The binder covers a mostly helical face of a PARP-type domain-containing protein from Ktedonobacterales, along with the loops beside it. That surface mixes histidines, hydrophobic side chains and charged groups.

The target sequence: MSTQCEWCGALLPGESSCQAIHEDLLNFEALNSIPHSIHFLHVTCFLIQHNRYSAEGLAWARSMLATNLKEGMTEEEHFRSLRTSEKTTSSSKRTWNFYRGADEAPLPKIVWTRTIVTIYPHIHDPRMYNEHVRQWSRSTLQDMIEQKVGVAYVED

The starting binder, a nanobody: QVQLVESGGGLVQAGGSLKVSCAASGRTFRYLSFAWFRQAPGKEREFVSGISYTGSTEYADSVKGRFTISRDNTKNTVSLQMDSLKPEDTAVYYCAAGPMPFPGGPGPDIYDYWGQGTQVTVSS

Computed backbone of the complex, before any changes:
């Protein structure tokens, strides 16, 4: 019997879970030396779709997806984007938390076009994996834009 | 699966130094970010320090300037050098790991892997 993930809405076969699939993806990445830029996209989408970010963290994640989906993004540019982000997001600079606390109400759920289960068939071929993680990330960002999710109310 | 094993705990005099280490099994080390948490009797577990897979570090205010976190990708270990120790640092120290790009912070179950903990006791 399949079950539906309460966070991302994915239909899961048998007793599997999105967390278990996520861990299989992590193992595949390590065994195949998947670039950190692709790893970042996978983890960010997983956390976004499973309501792990605070409201402010979600806005940050949306911005980082947009930055790291740029065509031709190199590994050096990916690492630079993280270092640049740290100038304003380190614990000494920010007044907010990245992640939703255990006692914080979850953010409103949205409908996701692609979820982690769409990646699972491709964990045998690094090129297909990388391409499908990028597709997952693009659809995640597009769904957020269309549903107005991850918009920070901060001064211009 | 990743297993985390802490070592290096013990008894030390106030003002002294101690180094705790976390050994990680498996192949995913270079994709993981790590954190040290601690828990004193009767208190909630609290964040101490973290190090991301990019090498970026964070520290709780109570330990800044006294503790140094580091990672060694060839030995698959994360270490916490603790200097100028105070009795208030007495706790069980836990290593935690997850795939996130930044260390630390509140959140439900944000760390996938936890060690069993190592006791650090600072005598006055």
């Amino acid at each position: 019997m399949s079950t539906q993930c309460e966070w991302c809405g994915a239909l899961l076969p048998g007793e599997s879970s999105c967390q278990a699939i996520h861990e299989d993806l992590l193992n595949f990445e390590a065994l195949n030396s998947i670039p950190h830029s692709i790893h970042f996209l996978h983890v960010t989408c997983f956390l976004i779709q499973h309501n792990r970010y605070s409201a402010e963290g979600l806005a940050w994640a949306r911005s980082m997806l947009a930055t790291n989906l740029k065509e031709g993004m190199t590994e050096e540019e990916h690492f630079r984007s993280l270092r640049t982000s740290e100038k304003t997001t380190s614990s000494s600079k920010r007044t907010w938390n990245f992640y939703r606390g255990a006692d914080e109400a979850p953010l409103p759920k949205i409908v996701w076009t692609r979820t982690i289960v769409t990646i699972y068939p491709h964990i045998h071929d690094p090129r297909m994996y990388n391409e499908h993680v990028r597709q997952w990330s693009r659809s995640t960002l597009q769904d957020m834009i269309e549903q107005k999710v991850g918009v920070a109310y901060v001064e211009d | 699966q990743v297993q985390l094993v802490e070592s290096g705990g013990g008894l030390v005099q106030a003002g002294g130094s101690l180094k705790v280490s976390c050994a990680a099994s498996g192949r995913t080390f270079r994709y993981l970010s790590f954190a040290w948490f601690r828990q004193a009797p009767g208190k909630e577990r609290e964040f101490v320090s973290g190090i991301s897979y990019t090498g970026s570090t964070e520290y709780a205010d109570s330990v800044k300037g006294r503790f140094t976190i580091s990672r060694d990708n060839t030995k698959n270990t994360v270490s916490l050098q603790m200097d100028s120790l105070k009795p208030e640092d007495t706790a069980v120290y836990y290593c935690a790991a997850g795939p996130m790009p930044f260390p630390g912070g509140p959140g439900p179950d944000i760390y996938d892997y936890w060690g069993q903990g190592t006791q650090v006791t600072v005598s006055s």

Both chains are numbered sequentially, with no antibody scheme. The complexes are modeled, and every binding outcome is a prediction drawn from them. Each trial alters the template, meaning the best binder so far, which is initially the starting sequence.

Swapping Y to K at position 53, in CDR2, should make binding much weaker. The tyrosine lies against target H36 and H39, whereas lysine only grazes target H39 and L82. Binder R30 and Y31 also lose backbone hydrogen bonds to those histidines. A flexible chain seems a poor substitute for the ring.

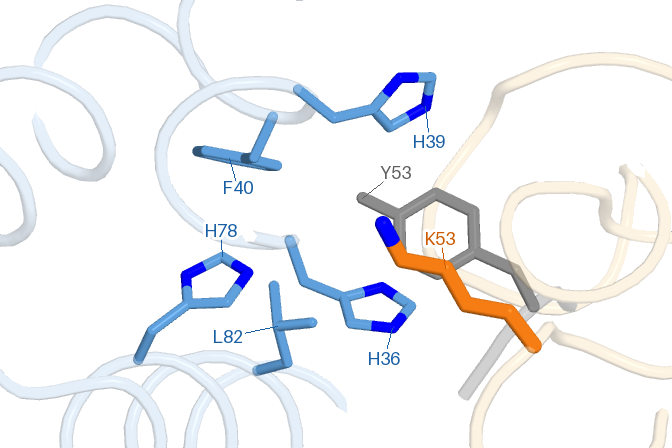
Y to K at position 53 near target H36, H39 and L82, with the old side chain gray, the new one orange and target residues blue. In every panel, a dashed line is a polar contact in that particular model; the discussion ignores those that don't recur across predictions.

When you swap Y to R at position 53, predicted affinity falls sharply. Arginine keeps the packing on target H39 but loses H36, so its flat, charged tip apparently cannot stand in for tyrosine.

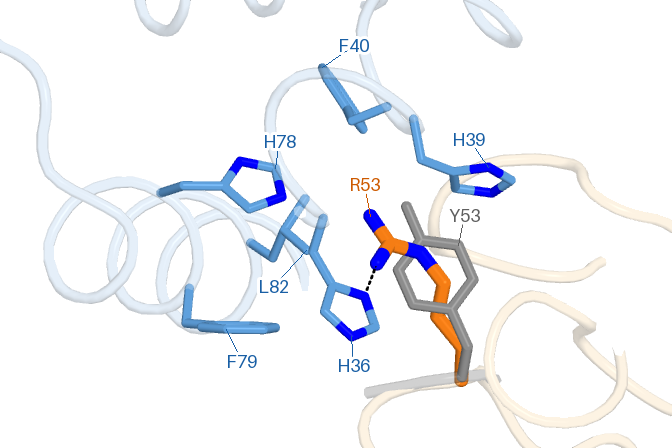
Y to R at position 53 near target H36, H39 and F79.

In this model, Y to F at position 53 appears to leave the binder far worse at binding. Phenylalanine packs against target H36, F79 and L82 but leaves H39, and binder R30, Y31 and E58 each lose a hydrogen bond. The hydroxyl may help position the ring, since aromatic character alone is not enough.

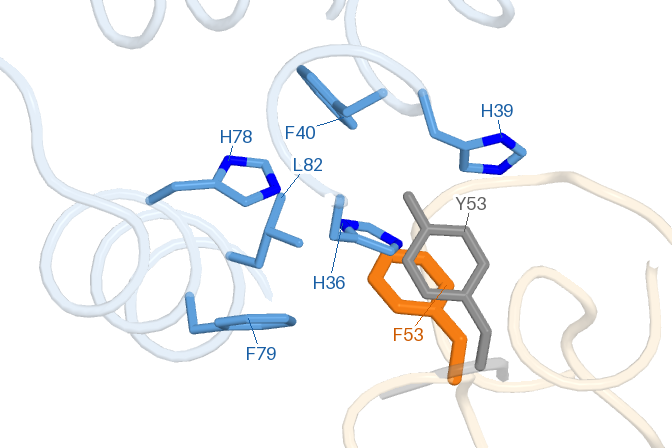
Y to F at position 53 near target H36, F79 and L82.

Together, T to K at position 28 and S to N at position 56 make for a better predicted binder. In CDR1, lysine only brushes target A30, where threonine packed. In CDR2, asparagine keeps serine's hydrogen bond to target E86, and its longer side chain packs there too, while the residue gains a bond to the target R83 backbone. Binder S52 now bonds to target E86, and binder Y53 to target H36, although CDR1 gives up some contacts. The richer CDR2 network is a plausible cause, but neither swap is tested alone. Both enter the template.

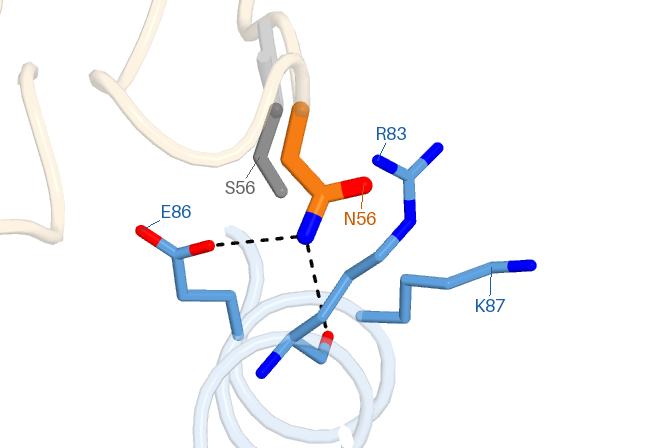
S to N at position 56 near target R83, E86 and K87.

Swapping D to N at position 112, in CDR3, should leave binding about the same. Aspartate hydrogen-bonds to target Q19 but sits near the like-charged target E23, while asparagine touches both lightly. Relief of repulsion may offset the lost bond. The template keeps aspartate.

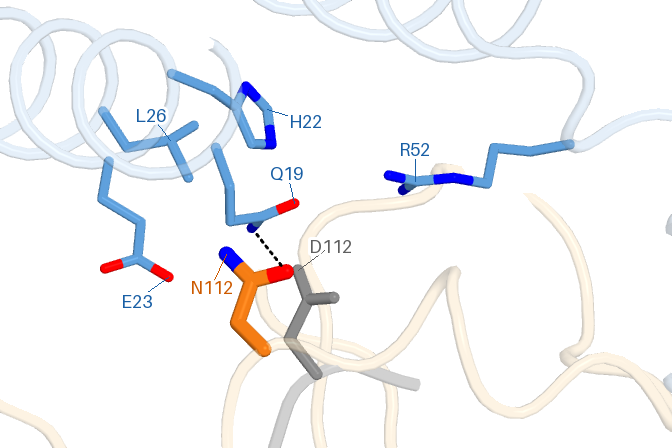
D to N at position 112 near target Q19, E23 and R52.

When you combine E to L at position 58 with P to M at position 101, modeled affinity drops steeply. Leucine cannot replace glutamate's salt bridge to target R94 or its hydrogen bonds to target S91. Methionine still meets target F40 and reaches W60, but loses proline's packing on target L82 and backbone bond to target Y99. The whole binder shifts, and either swap could be responsible.

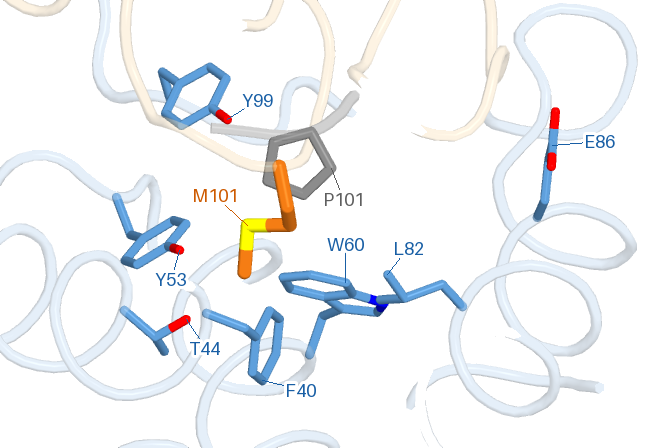
P to M at position 101 near target F40, W60, L82 and Y99.

In this model, Y to N at position 31 plus E to H at position 58 appears to weaken the binder. Asparagine hydrogen-bonds to target H36 and stays against H39, replacing a ring that packed on both. Histidine merely skims target S90, giving up the links to target S91 and R94. The new polar contacts evidently do not cover the combined losses.

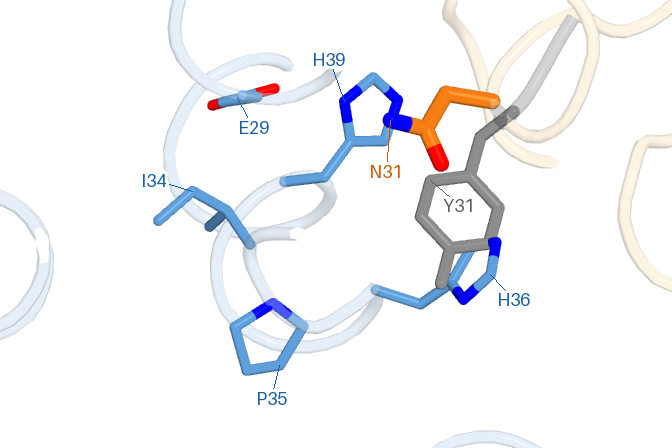
Y to N at position 31 near target H36 and H39.

Against the target, D to S at position 112 makes for a much poorer predicted binder. Serine loses the bond to target Q19, and binder Y53 slips off target F79 and L82. Asparagine also loses that bond and the charge without penalty, so side-chain size may matter, though the local contacts do not settle it.

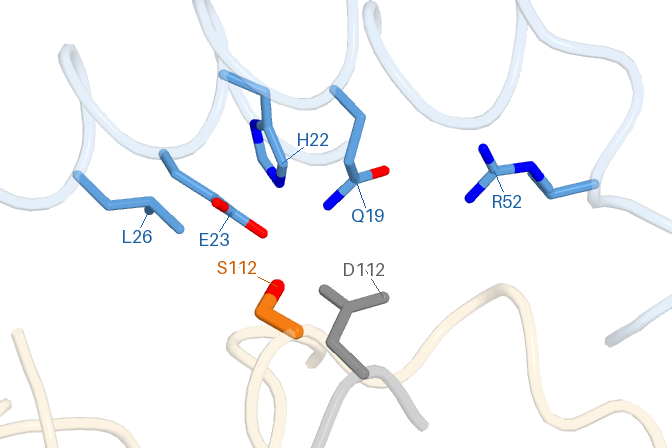
D to S at position 112 near target Q19, H22 and E23.

Swapping Y to Q at position 53 should weaken binding greatly. The template's tyrosine now bonds to target H36 and packs against H36, H39, F79 and L82, while glutamine hardly reaches the histidines. Taken with the earlier swaps here, this suggests the site wants both a ring and a polar tip.

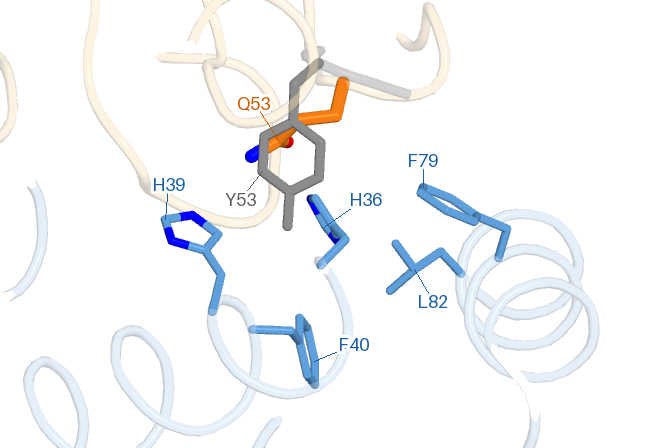
Y to Q at position 53 near target H36, H39, F79 and L82.

When you put in R to Y at position 30, in CDR1, computed affinity falls a long way. Arginine rests on target A30 and hydrogen-bonds to the backbone of target S33 and I34. Tyrosine instead lies against target H36, and binder Y53 loses its bond to that histidine, perhaps because the two rings compete.

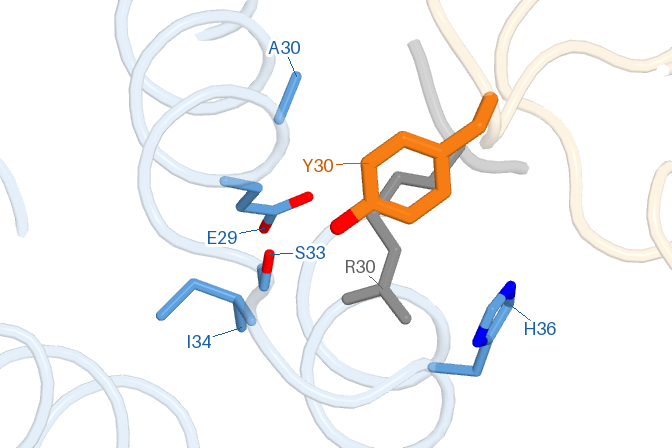
R to Y at position 30 near target A30, S33, I34 and H36.

In this model, P to T at position 106, in CDR3, appears to leave the binder better at binding. Proline only packs against target N97, whereas threonine hydrogen-bonds to it. Binder D109 and I110 also gain backbone bonds to target R52. A polar residue suits the asparagine, and removing proline may let the loop settle. T106 joins the template.

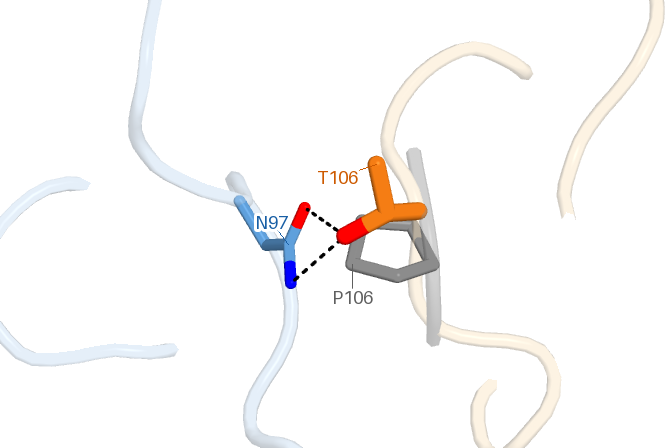
P to T at position 106 near target N97.

Pairing M to R at position 100 with G to S at position 105 makes for a far worse predicted binder. Methionine packs against target L47 and Y99. Arginine keeps only L47 and brings a positive charge near target R52. Serine touches target Y99, where glycine had just grazed target R94 and N97. Repulsion is a likely culprit, but the swaps are not separated.

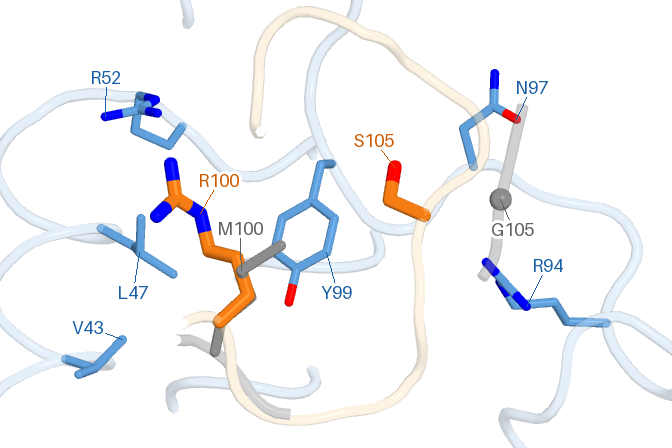
M to R at position 100 and G to S at position 105 near target L47, R52, N97 and Y99.

Swapping F to Y at position 102 should make binding much weaker. Phenylalanine packs on target E86 and F98, with a backbone bond to E86. Tyrosine keeps F98 and gains contacts with target W60, L82 and Y99, but leaves E86, while binder T54 comes off target R83. Accommodating the hydroxyl may disturb the neighboring CDR2 contacts.

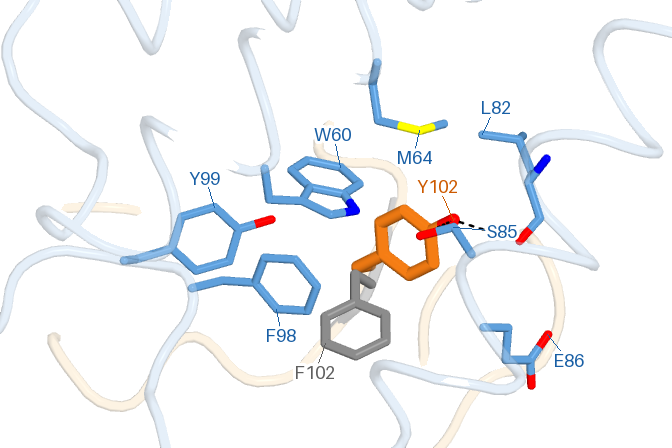
F to Y at position 102 near target W60, L82, E86 and F98.

When you combine D to F at position 109 with I to N at position 110, predicted affinity falls heavily. Phenylalanine packs against target R52 and R100, and asparagine retains isoleucine's contact with target Y99. However, both backbone bonds to target R52 disappear, as does aspartate's bond to the target A102 backbone. The new packing seems not to repay these losses.

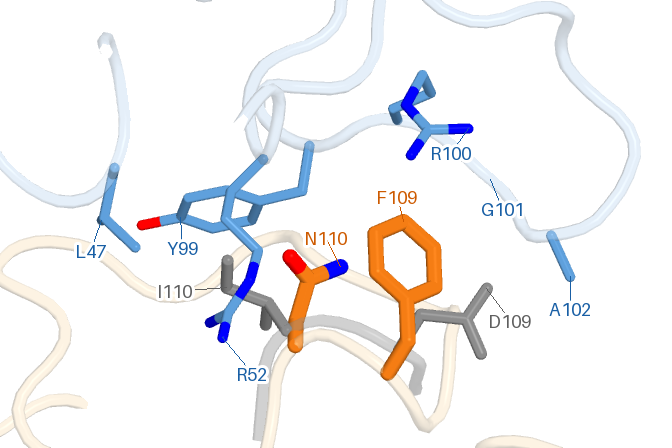
D to F at position 109 and I to N at position 110 near target R52, Y99 and A102.

In this model, G to D at position 55, in CDR2, appears to leave binding essentially unchanged. Both residues sit at the fringe of target R83, and aspartate forms no salt bridge with it. The link from binder E58 to target R94 lapses without evident cost. The template keeps glycine.

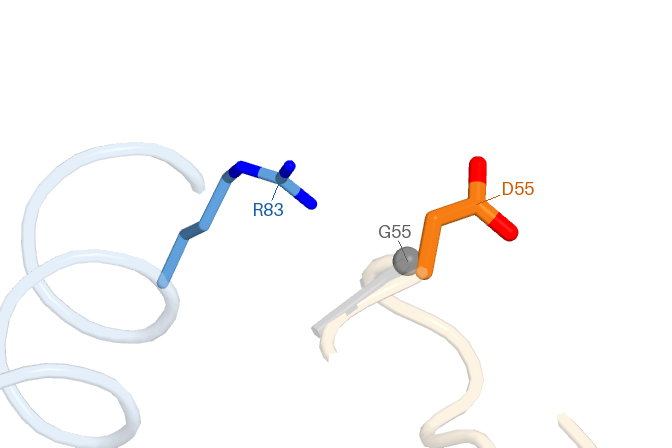
G to D at position 55 near target R83.

Together, G to A at position 55 and P to G at position 99 make for a much worse predicted binder. Alanine has no lasting target contact. Glycine keeps proline's backbone bond to target H39 but loses its packing on target L26 and V43, and the binder shifts. Since position 55 tolerates aspartate, losing proline's hydrophobic, rigid ring is the likelier cause, though this is not isolated.

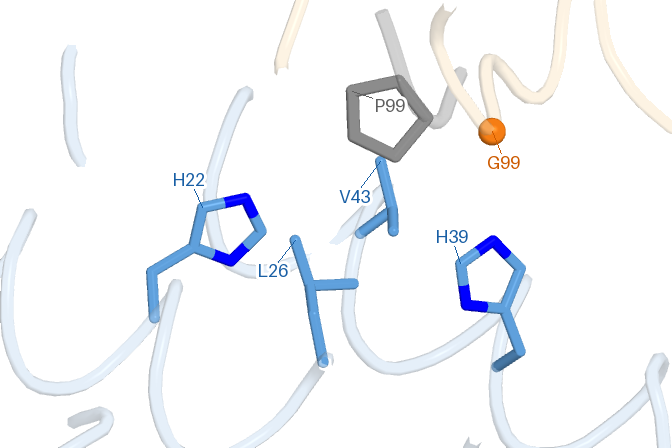
P to G at position 99 near target L26, H39 and V43.

Swapping F to P at position 29 and P to F at position 101 should weaken binding considerably. Position 29 goes from covering target E23, L26 and N27 to touching only L26. Phenylalanine at 101 still packs on target F40 and L82 and adds E86, but loses the backbone bond to target Y99. Binder S52 also loses its bond to target E86. Lost CDR1 coverage and crowding in CDR3 could both contribute.

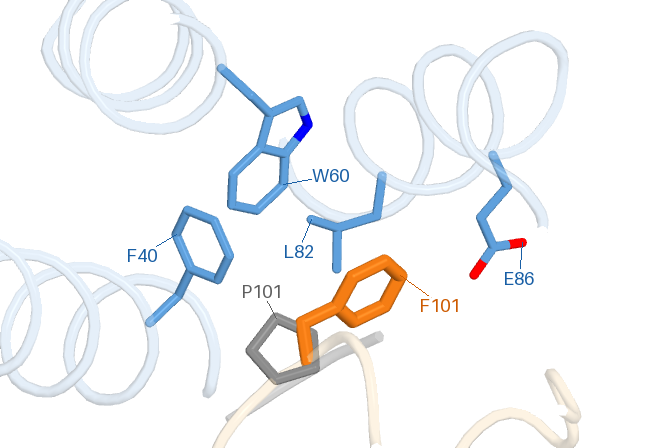
P to F at position 101 near target F40, L82 and E86.

The best design overall carries T to K at position 28, S to N at position 56 and P to T at position 106. It is predicted to bind better than the start, with a confidently modeled interface.

Its sequence: QVQLVESGGGLVQAGGSLKVSCAASGRKFRYLSFAWFRQAPGKEREFVSGISYTGNTEYADSVKGRFTISRDNTKNTVSLQMDSLKPEDTAVYYCAAGPMPFPGGTGPDIYDYWGQGTQVTVSS

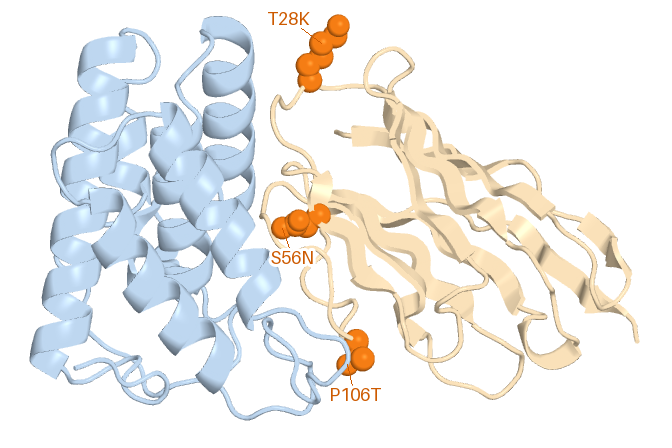
The final complex, with the target pale blue, the binder pale orange and side chains that differ from the start as orange spheres.

For this target, the predictions favor tyrosine at binder position 53, set among target H36, H39, F79 and L82, and small polar residues (binder S52, T54 and N56) hydrogen-bonding around target E86. In CDR3, they favor a nonpolar run of P99, M100, P101 and F102 across target L26, F40, V43, L47 and F98, followed by a hydrogen-bonding T106 for target N97. Binder R30 is worth keeping, and position 112 accepts aspartate or asparagine. Binder F29, Y31, E58, D109 and I110 also look useful, although their evidence, like that for positions 99 to 101, comes only from paired swaps.

The predictions argue against replacing binder Y53, adding a hydroxyl to F102, or shrinking position 112 to serine. More tentatively, avoid positive charge beside target R52 and swaps that remove the prolines at binder positions 99 and 101.